The target is a response regulator from Hyphomicrobiales, of the family that pairs a CheY-like receiver domain with a winged-helix DNA-binding domain.

Target sequence: MNTMPLNGLHVLVLEDEFLIAMDVEDLCREQGAASVSIVRNFNDLRAFADVRIDAAVLDVMLSGTPTFDFAKELREQNVPFVFATGHADDAQMFSEFSGVEVVGKPFAGPDLIRALEAAIASSRDIRLHSSP

The site is largely helical, taking in target residues F42, N43, L45, R46 and F48 on one stretch and D69, F70, E73, L74, E76 and Q77 on another. Strand residue L12 and loop residues A49, D50, I53 and T65 complete it.

The binder is a nanobody, starting from this sequence: QVQLQESGGGLVQAGGSLRLSCTASGRISSQYAMGWFRQAPGKDREFVAAIGWSDGITDNAGSVKGRFTISRDNAKNTVYLQMNSLKPEDTAVYYCAAAFLIFIKRPGKIRYWGQGTQVTVSS

In silico complex, binder last:
Amino acid sequence: MNTMPLNGLHVLVLEDEFLIAMDVEDLCREQGAASVSIVRNFNDLRAFADVRIDAAVLDVMLSGTPTFDFAKELREQNVPFVFATGHADDAQMFSEFSGVEVVGKPFAGPDLIRALEAAIASSRDIRLHSSP
Amino acid sequence: QVQLQESGGGLVQAGGSLRLSCTASGRISSQYAMGWFRQAPGKDREFVAAIGWSDGITDNAGSVKGRFTISRDNAKNTVYLQMNSLKPEDTAVYYCAAAFLIFIKRPGKIRYWGQGTQVTVSS
């Protein structure tokens, strides 16, 4: 269809490597994102407390701190997310995140966008089925 | 699962002081903040103050800046709100709150709420 995959969405990116963060930002904006917020350190998250977040891209480590506790919170808040990481083949590492998209670094841009689309679609389905 | 227990509310005359405490049961993530909201009769809950659990950085609403000080004791899983120079408009139920830093100022995104403690400031 004609709608860009991320049209109008506000995307949060947890990534401490500058070039990777820039690549993810460019990709999201090319796909219609209304904003992309780059977070390179968990202490910087406070700056985005007033920013809408519709989806997120997470490395597994952010300046030496694992992102898994944050990922669990995003899941509780029904914020769709994907992991983008060099550890994508480690099934045990993601054992608590069944059904969460994990994209291996280096990634092709279409693969990241497809993973984000899948995460967004899955979050909407969870909301529809979580009220028995 | 975290439960929050407030204490220290009460009746005080204008110009007086109170210290609120909030103790959390269970582990608080280093990525969390703890803080306080208040709700005056007929009004929505409003943010008062927060402190990052790990970094200790504080944020105060403009209406209480300079009068209220938030602090923490990580070993006791406790945050404190020192309220000085109290005014009648500070009268409200004060709620302890805990959430990730990014969500702490948004009442709809708070993960854990306390039961509330009444603060009444008489003129």
């Amino acid at each position: 269809m004609n709608t860009m995959p991320l049209n109008g969405l506000h995307v949060l990116v947890l990534e401490d490597e500058f070039l990777i963060a820039m690549d993810v930002e460019d990709l999201c904006r090319e796909q219609g994102a209304a904003s992309v917020s780059i977070v390179r350190n968990f202490n910087d998250l406070r700056a985005f407390a007033d920013v809408r977040i519709d989806a997120a891209v997470l490395d597994v480590m952010l300046s030496g701190t694992p992102t898994f506790d944050f990922a669990k919170e995003l899941r509780e808040q029904n914020v769709p997310f994907v992991f983008a990481t060099g550890h994508a083949d480690d099934a045990q590492m993601f054992s608590e995140f069944s059904g969460v998209e994990v994209v291996g670094k280096p990634f092709a841009g279409p693969d990241l966008i497809r993973a984000l689309e899948a995460a967004i679609a899955s979050s909407r389905d969870i909301r529809l089925h979580s009220s028995p | 699962q975290v439960q929050l227990q407030e204490s220290g509310g009460g009746l005080v005359q204008a110009g007086g002081s109170l210290r609120l405490s909030c103790t959390a049961s269970g582990r608080i993530s280093s990525q969390y903040a703890m803080g306080w909201f208040r709700q005056a009769p007929g009004k929505d809950r409003e943010f008062v103050a927060a402190i990052g659990w790990s970094d200790g950085i504080t944020d105060n609403a403009g209406s209480v800046k300079g009068r209220f000080t938030i602090s923490r004791d990580n070993a006791k899983n406790t945050v404190y709100l020192q309220m000085n120079s109290l005014k009648p408009e500070d009268t409200a139920v004060y709620y302890c709150a805990a959430a990730f830093l990014i969500f702490i100022k948004r009442p709809g995104k708070i993960r854990y709420w306390g039961q509330g403690t009444q603060v009444t400031v008489s003129s």

Both chains are numbered sequentially, not by an antibody scheme. Every structure here is a model, and every verdict on binding is a prediction drawn from the modeled interface. Each variant is built on and compared with the incumbent, the best design so far. The first incumbent is the starting nanobody, which cannot be placed reliably on the target.

F100->Y, in CDR3, is predicted to be tolerated, with no real change in affinity. The nanobody has no settled position with or without the added hydroxyl, so there are no contacts to interpret. The incumbent stays.

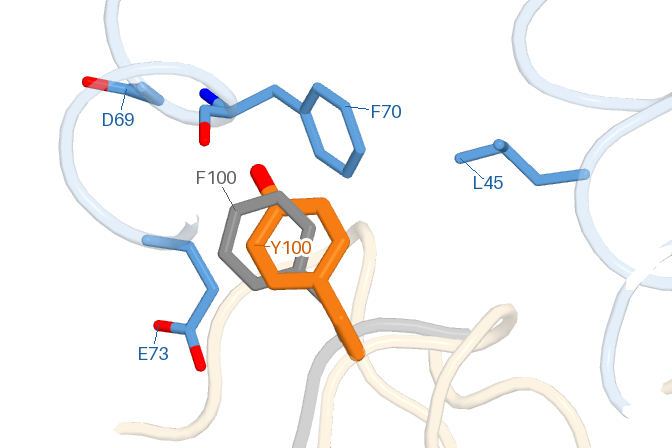
F100->Y near target L45, D69, F70 and E73, with the old side chain gray, the new one orange and target residues blue. Dashes in these pictures mark polar contacts in a single prediction; the discussion ignores those that don't recur across predictions.

With F100->E/L101->Y/I102->L, all in CDR3, predicted affinity falls. Trading an aromatic ring for a carboxylate makes the loop less hydrophobic, but neither design docks convincingly, so contacts cannot explain the drop. The set is discarded.

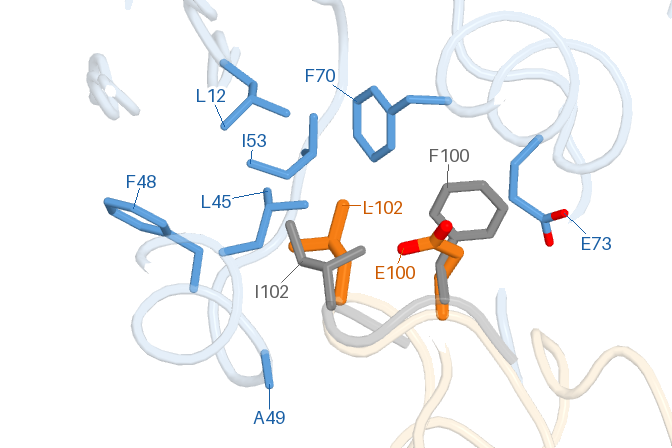
I102->L and F100->E, with target L12, L45, F48, I53, F70 and E73.

K109->T/R111->K, further along CDR3, is predicted to bind better. A defined pose now appears. Binder T109 lies against target Q77 and hydrogen-bonds to it through the backbone, while binder K111 forms salt bridges with target E73 and E76. A lysine suits those neighboring acids, though the arginine was positive too, and the credit cannot be divided. Both substitutions enter the incumbent.

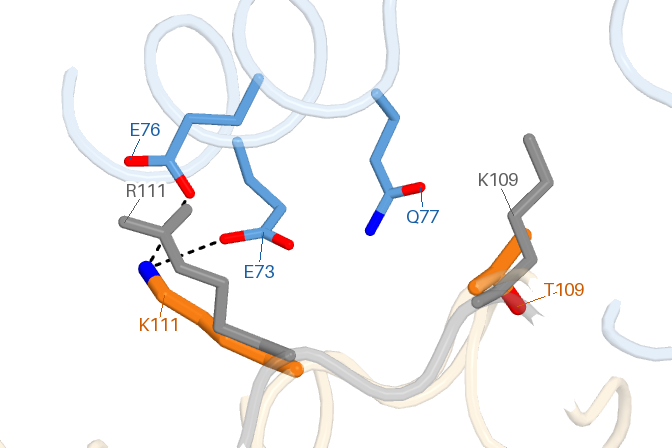
R111->K and K109->T beside target E73, E76 and Q77.

R106->S, also in CDR3, leaves predicted affinity about level. The arginine hydrogen-bonds to the backbone of target D50 and rests against R52, whereas the serine makes no lasting contact. Those interactions therefore seem dispensable, but with nothing gained the incumbent keeps R106.

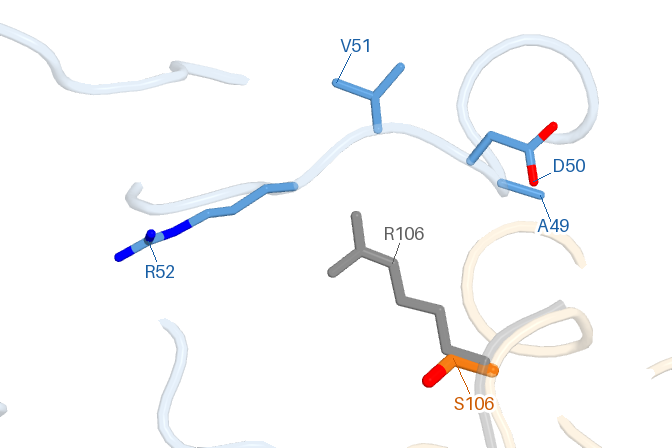
R106->S with target A49, D50, V51 and R52.

The CDR3 set F100->H/I102->Q/F103->L is predicted to be severely damaging. In the incumbent, F100 lies against target D69, F70 and E73, and F103 against L74 and Q77. I102 sits in a hydrophobic pocket of target L12, L45, F48, I53 and F70. The variant loses its defined pose, plausibly because more polar or smaller side chains fill these surfaces poorly, and it is rejected.

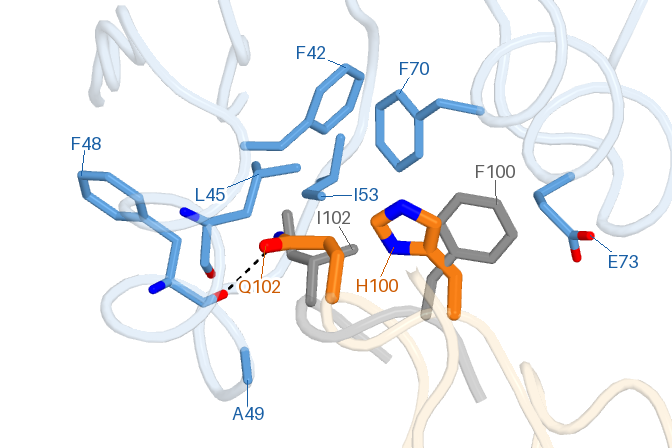
I102->Q and F100->H among target F42, L45, F48, I53, F70 and E73.

On making K111->Y in CDR3, predicted affinity falls steeply. Tyrosine cannot replace the lysine's salt bridges to target E73 and E76, and the nanobody no longer docks reliably. As a lone substitution, this is good evidence that the acidic patch wants a positive partner. K111 stays.

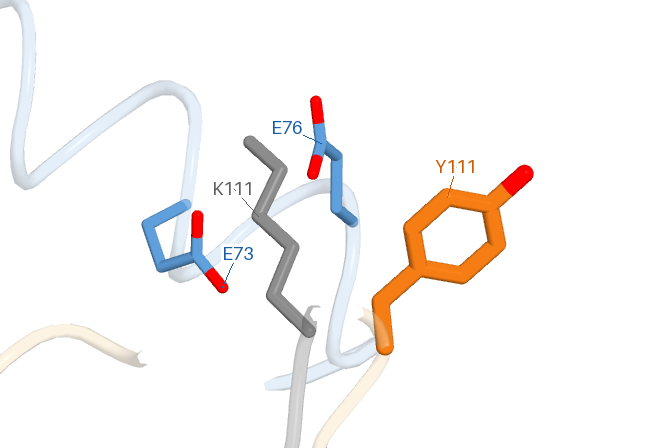
K111->Y, laid onto the earlier design's pose, with target E73 and E76.

L101->G, in CDR3, is predicted to be strongly advantageous. The leucine leans on target R46, while the glycine only grazes L45, R46 and A49. Elsewhere, binder F100 gains contact with target F42 and L45, and binder S54 hydrogen-bonds to N43, although I57 loses its packing against R46 and K105 its packing against D50. Removing bulk, or freeing the backbone, probably lets the neighbors seat better. G101 is carried forward.

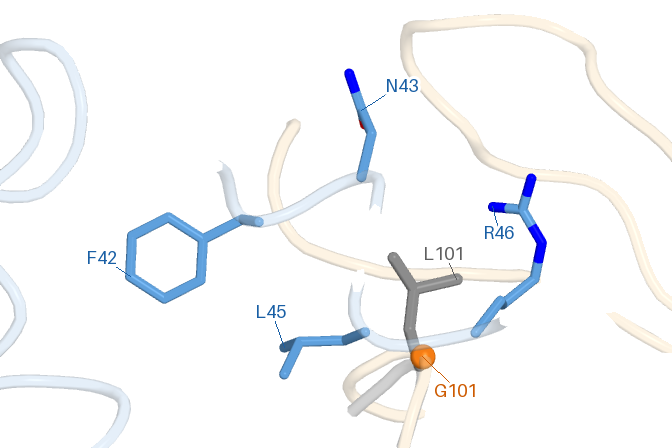
L101->G next to target F42, N43, L45 and R46.

In CDR2, I57->S is predicted to bind better. The serine keeps the backbone hydrogen bond to target R46 and adds another through its side chain, while binder D55 gives up its salt bridge to that arginine. A small hydroxyl seems to suit the guanidinium group better than a branched hydrocarbon does. This becomes the incumbent.

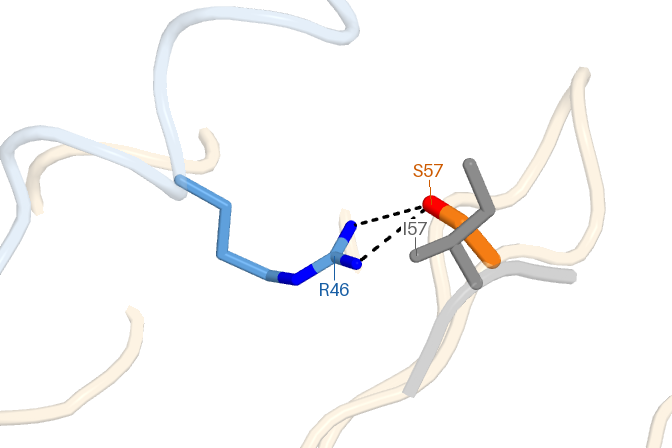
I57->S with target R46.

Predicted affinity falls with Q31->N/K105->R/K111->R, spanning CDR1 and CDR3. The shorter N31 still touches target F42 but no longer reaches T65. R105 adds contact with target D50 to that with A49, while R111 pairs with E73 but lets go of E76. Either loss could matter, and none of the substitutions is kept.

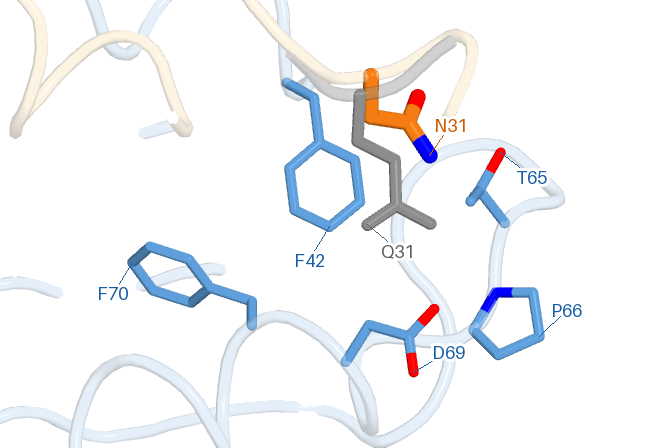
Q31->N with target F42, T65, P66, D69 and F70.

T58->Y/G101->E, in CDR2 and CDR3, is predicted to bind much worse. Y58 loses the threonine's faint contact with target R46. E101 forms a salt bridge to R46, but binder D59 loses its own, and binder Q31 and D55 come away from target T65 and N43. The glutamate may simply compete with D59 while restoring unwelcome bulk, though Y58 could share the blame. The incumbent stands.

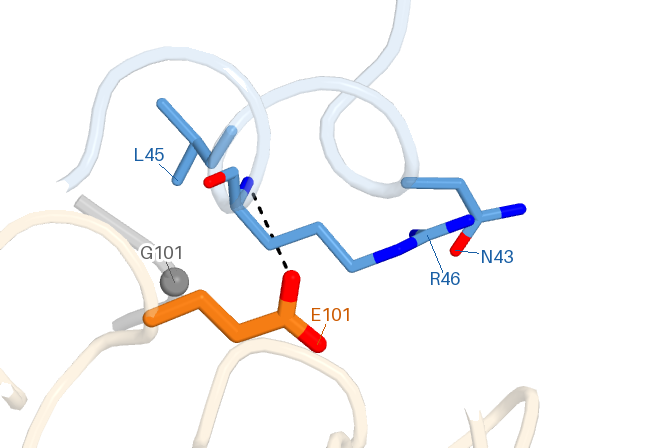
G101->E beside target N43, L45 and R46.

Q31->E/S54->N/T109->N, one substitution in each CDR, is predicted to be damaging. E31 preserves the contacts with target F42 and T65, and N109 those with Q77. N54, however, only brushes target N43, where the serine made a hydrogen bond. That is the visible loss, although the new charge at position 31 may also count. The variant is dropped.

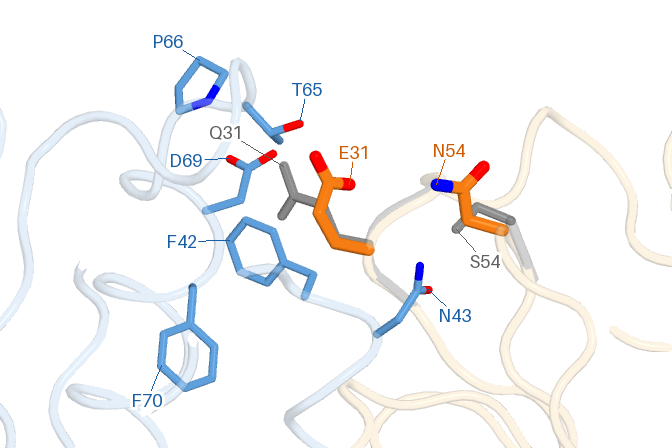
Q31->E and S54->N with target F42, N43, T65 and D69.

For S57->I/K105->R/K111->R, in CDR2 and CDR3, predicted affinity falls sharply. I57 lacks the serine's side-chain hydrogen bond to target R46, whose salt bridge shifts from binder D59 to D55. R105 gains a salt bridge to target D50 and R111 holds E73 and E76, yet these do not compensate. Losing S57 probably contributes, given its earlier benefit alone, and the incumbent is retained.

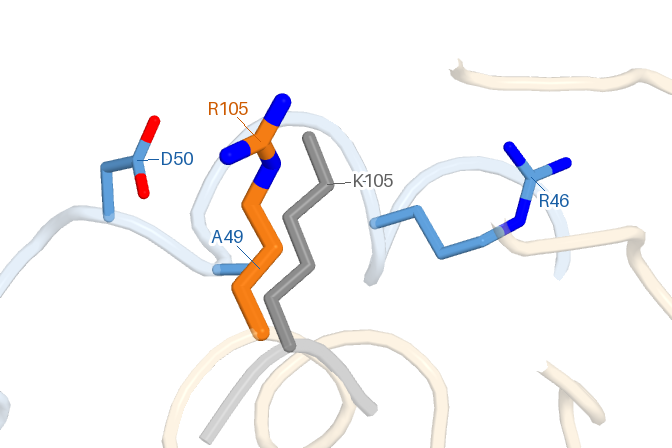
K105->R with target R46, A49 and D50.

With S29->N/F100->Y/I110->V, in CDR1 and CDR3, predicted affinity rises. Positions 29 and 110 make no persistent target contact before or after. Y100 keeps the phenylalanine's contacts with target F42, L45, F70 and E73 but loses D69. The contacts do not explain the gain, and F100->Y alone was neutral in the undocked starting design. All three are carried forward.

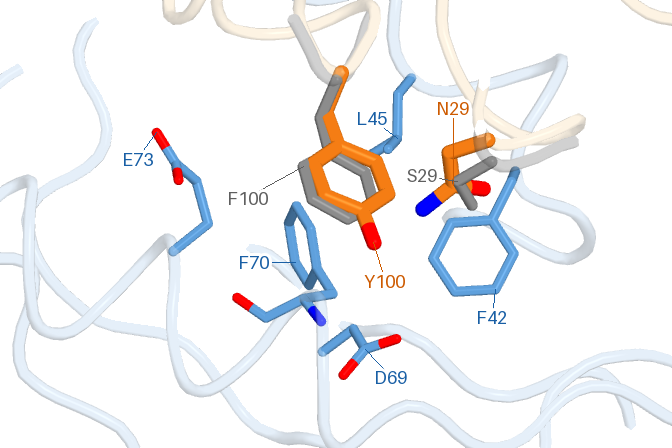
F100->Y and S29->N, with target F42, L45, D69, F70 and E73.

G52->S/S57->A/F103->Y, in CDR2 and CDR3, is predicted to be highly damaging. S52 gains a hydrogen bond to target R46, but A57 loses the serine's bonds to it. Y103 stays against target E73 and Q77 while leaving hydrophobic L74. New hydrogen bonds from binder D55, I102 and R106 apparently cannot offset these losses, and the variant is set aside.

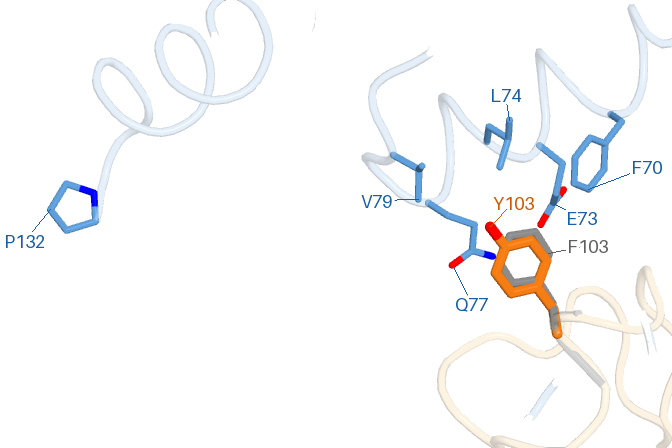
F103->Y with target F70, E73, L74 and Q77.

I51->A/I102->Y, in CDR2 and CDR3, is predicted to bind far worse. Position 51 only skims target R46 either way. Y102 hydrogen-bonds to the target backbone at L45, V51 and I53 and still touches L45, F48 and I53, but it loses L12 and F70. Binder T109 also loses its hydrogen bond to target Q77. The ring probably fits the pocket poorly, though A51 might disturb the nanobody's own packing. Neither is kept.

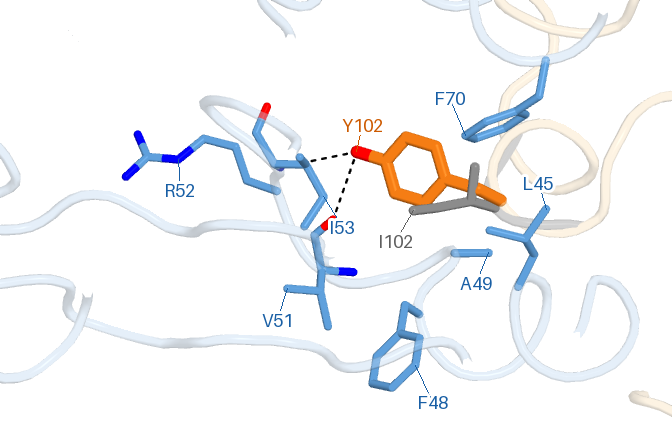
I102->Y among target L45, F48, V51, I53 and F70.

Predicted affinity falls a long way with S54->R/I102->D, in CDR2 and CDR3. The defined pose disappears, and with it the hydrogen bond from S54 to target N43 and the pocket contacts of I102. Burying a carboxylate among hydrophobic residues should be costly, and arginine may be too large beside N43. The incumbent is unchanged.

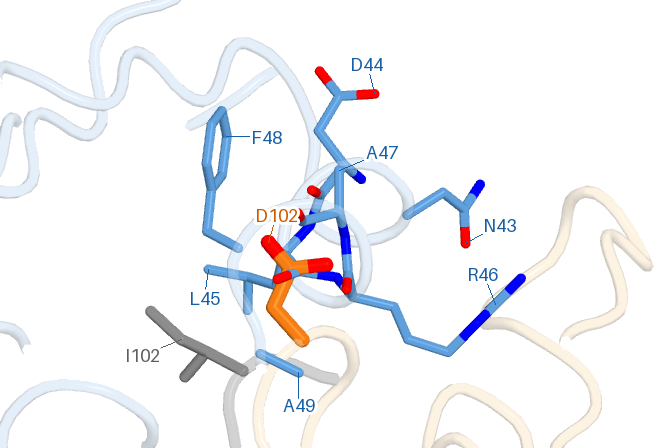
I102->D, laid onto the earlier design's pose, with target N43, L45, R46 and F48.

A50->Y, in CDR2, is predicted to be very damaging. The tyrosine presses on target R46, which the alanine hardly reaches. Binder S57 loses its backbone hydrogen bond to R46, D59 its packing there, and Q31 its contact with T65. Although binder Y32 gains target E73 and D55 pairs with R46, the ring seems to crowd a better arrangement. A50 stays.

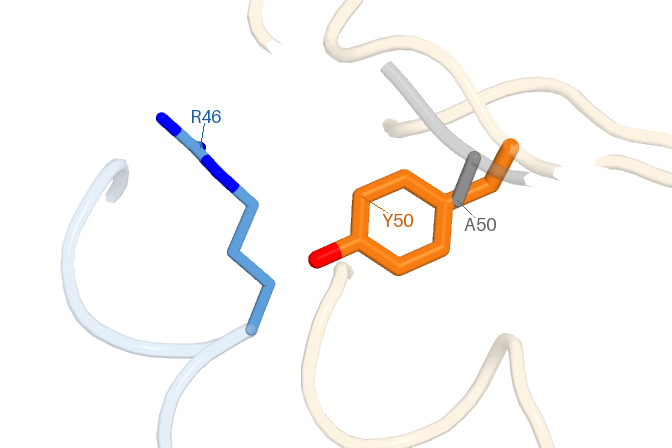
A50->Y beside target R46.

The best design overall carries S29->N/I57->S/F100->Y/L101->G/K109->T/I110->V/R111->K. It has a confidently modeled interface and is predicted to bind far better than the start.

Final sequence: QVQLQESGGGLVQAGGSLRLSCTASGRINSQYAMGWFRQAPGKDREFVAAIGWSDGSTDNAGSVKGRFTISRDNAKNTVYLQMNSLKPEDTAVYYCAAAYGIFIKRPGTVKYWGQGTQVTVSS

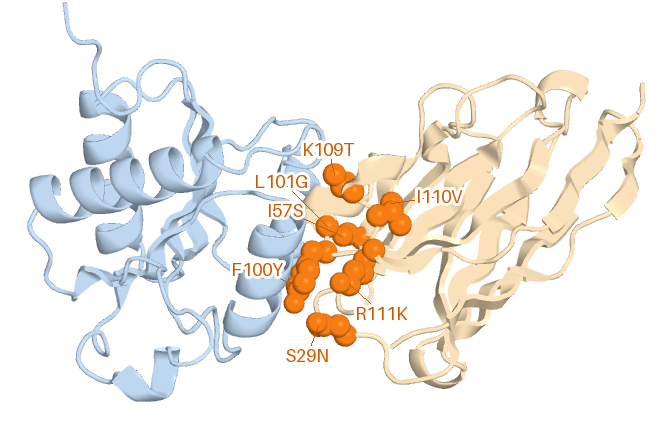
The final complex, with the target pale blue, the binder pale orange and side chains that differ from the start as orange spheres.

For this target, the predictions favor a hydrophobic CDR3 anchor with polar contacts around it. Binder I102 fills the pocket of target L12, L45, F48, I53 and F70, flanked by an aromatic at 100 against F42, L45 and F70, and by F103 against L74. Position 111 needs a positive charge for target E73 and E76, preferably lysine, and T109 adds a backbone bond to Q77. Around target R46, the models prefer small residues at binder 50 and 101, serine at 57 and aspartate at 59. Binder S54 serves target N43, Q31 reaches F42 and T65, and K105 pairs with D50.

The things to avoid are bulk near target R46, loss of the charge at binder 111, and polar or oversized residues at 102, though that position only ever changes alongside others. An extra hydrogen bond or salt bridge is not predicted to help when it comes at the expense of these contacts.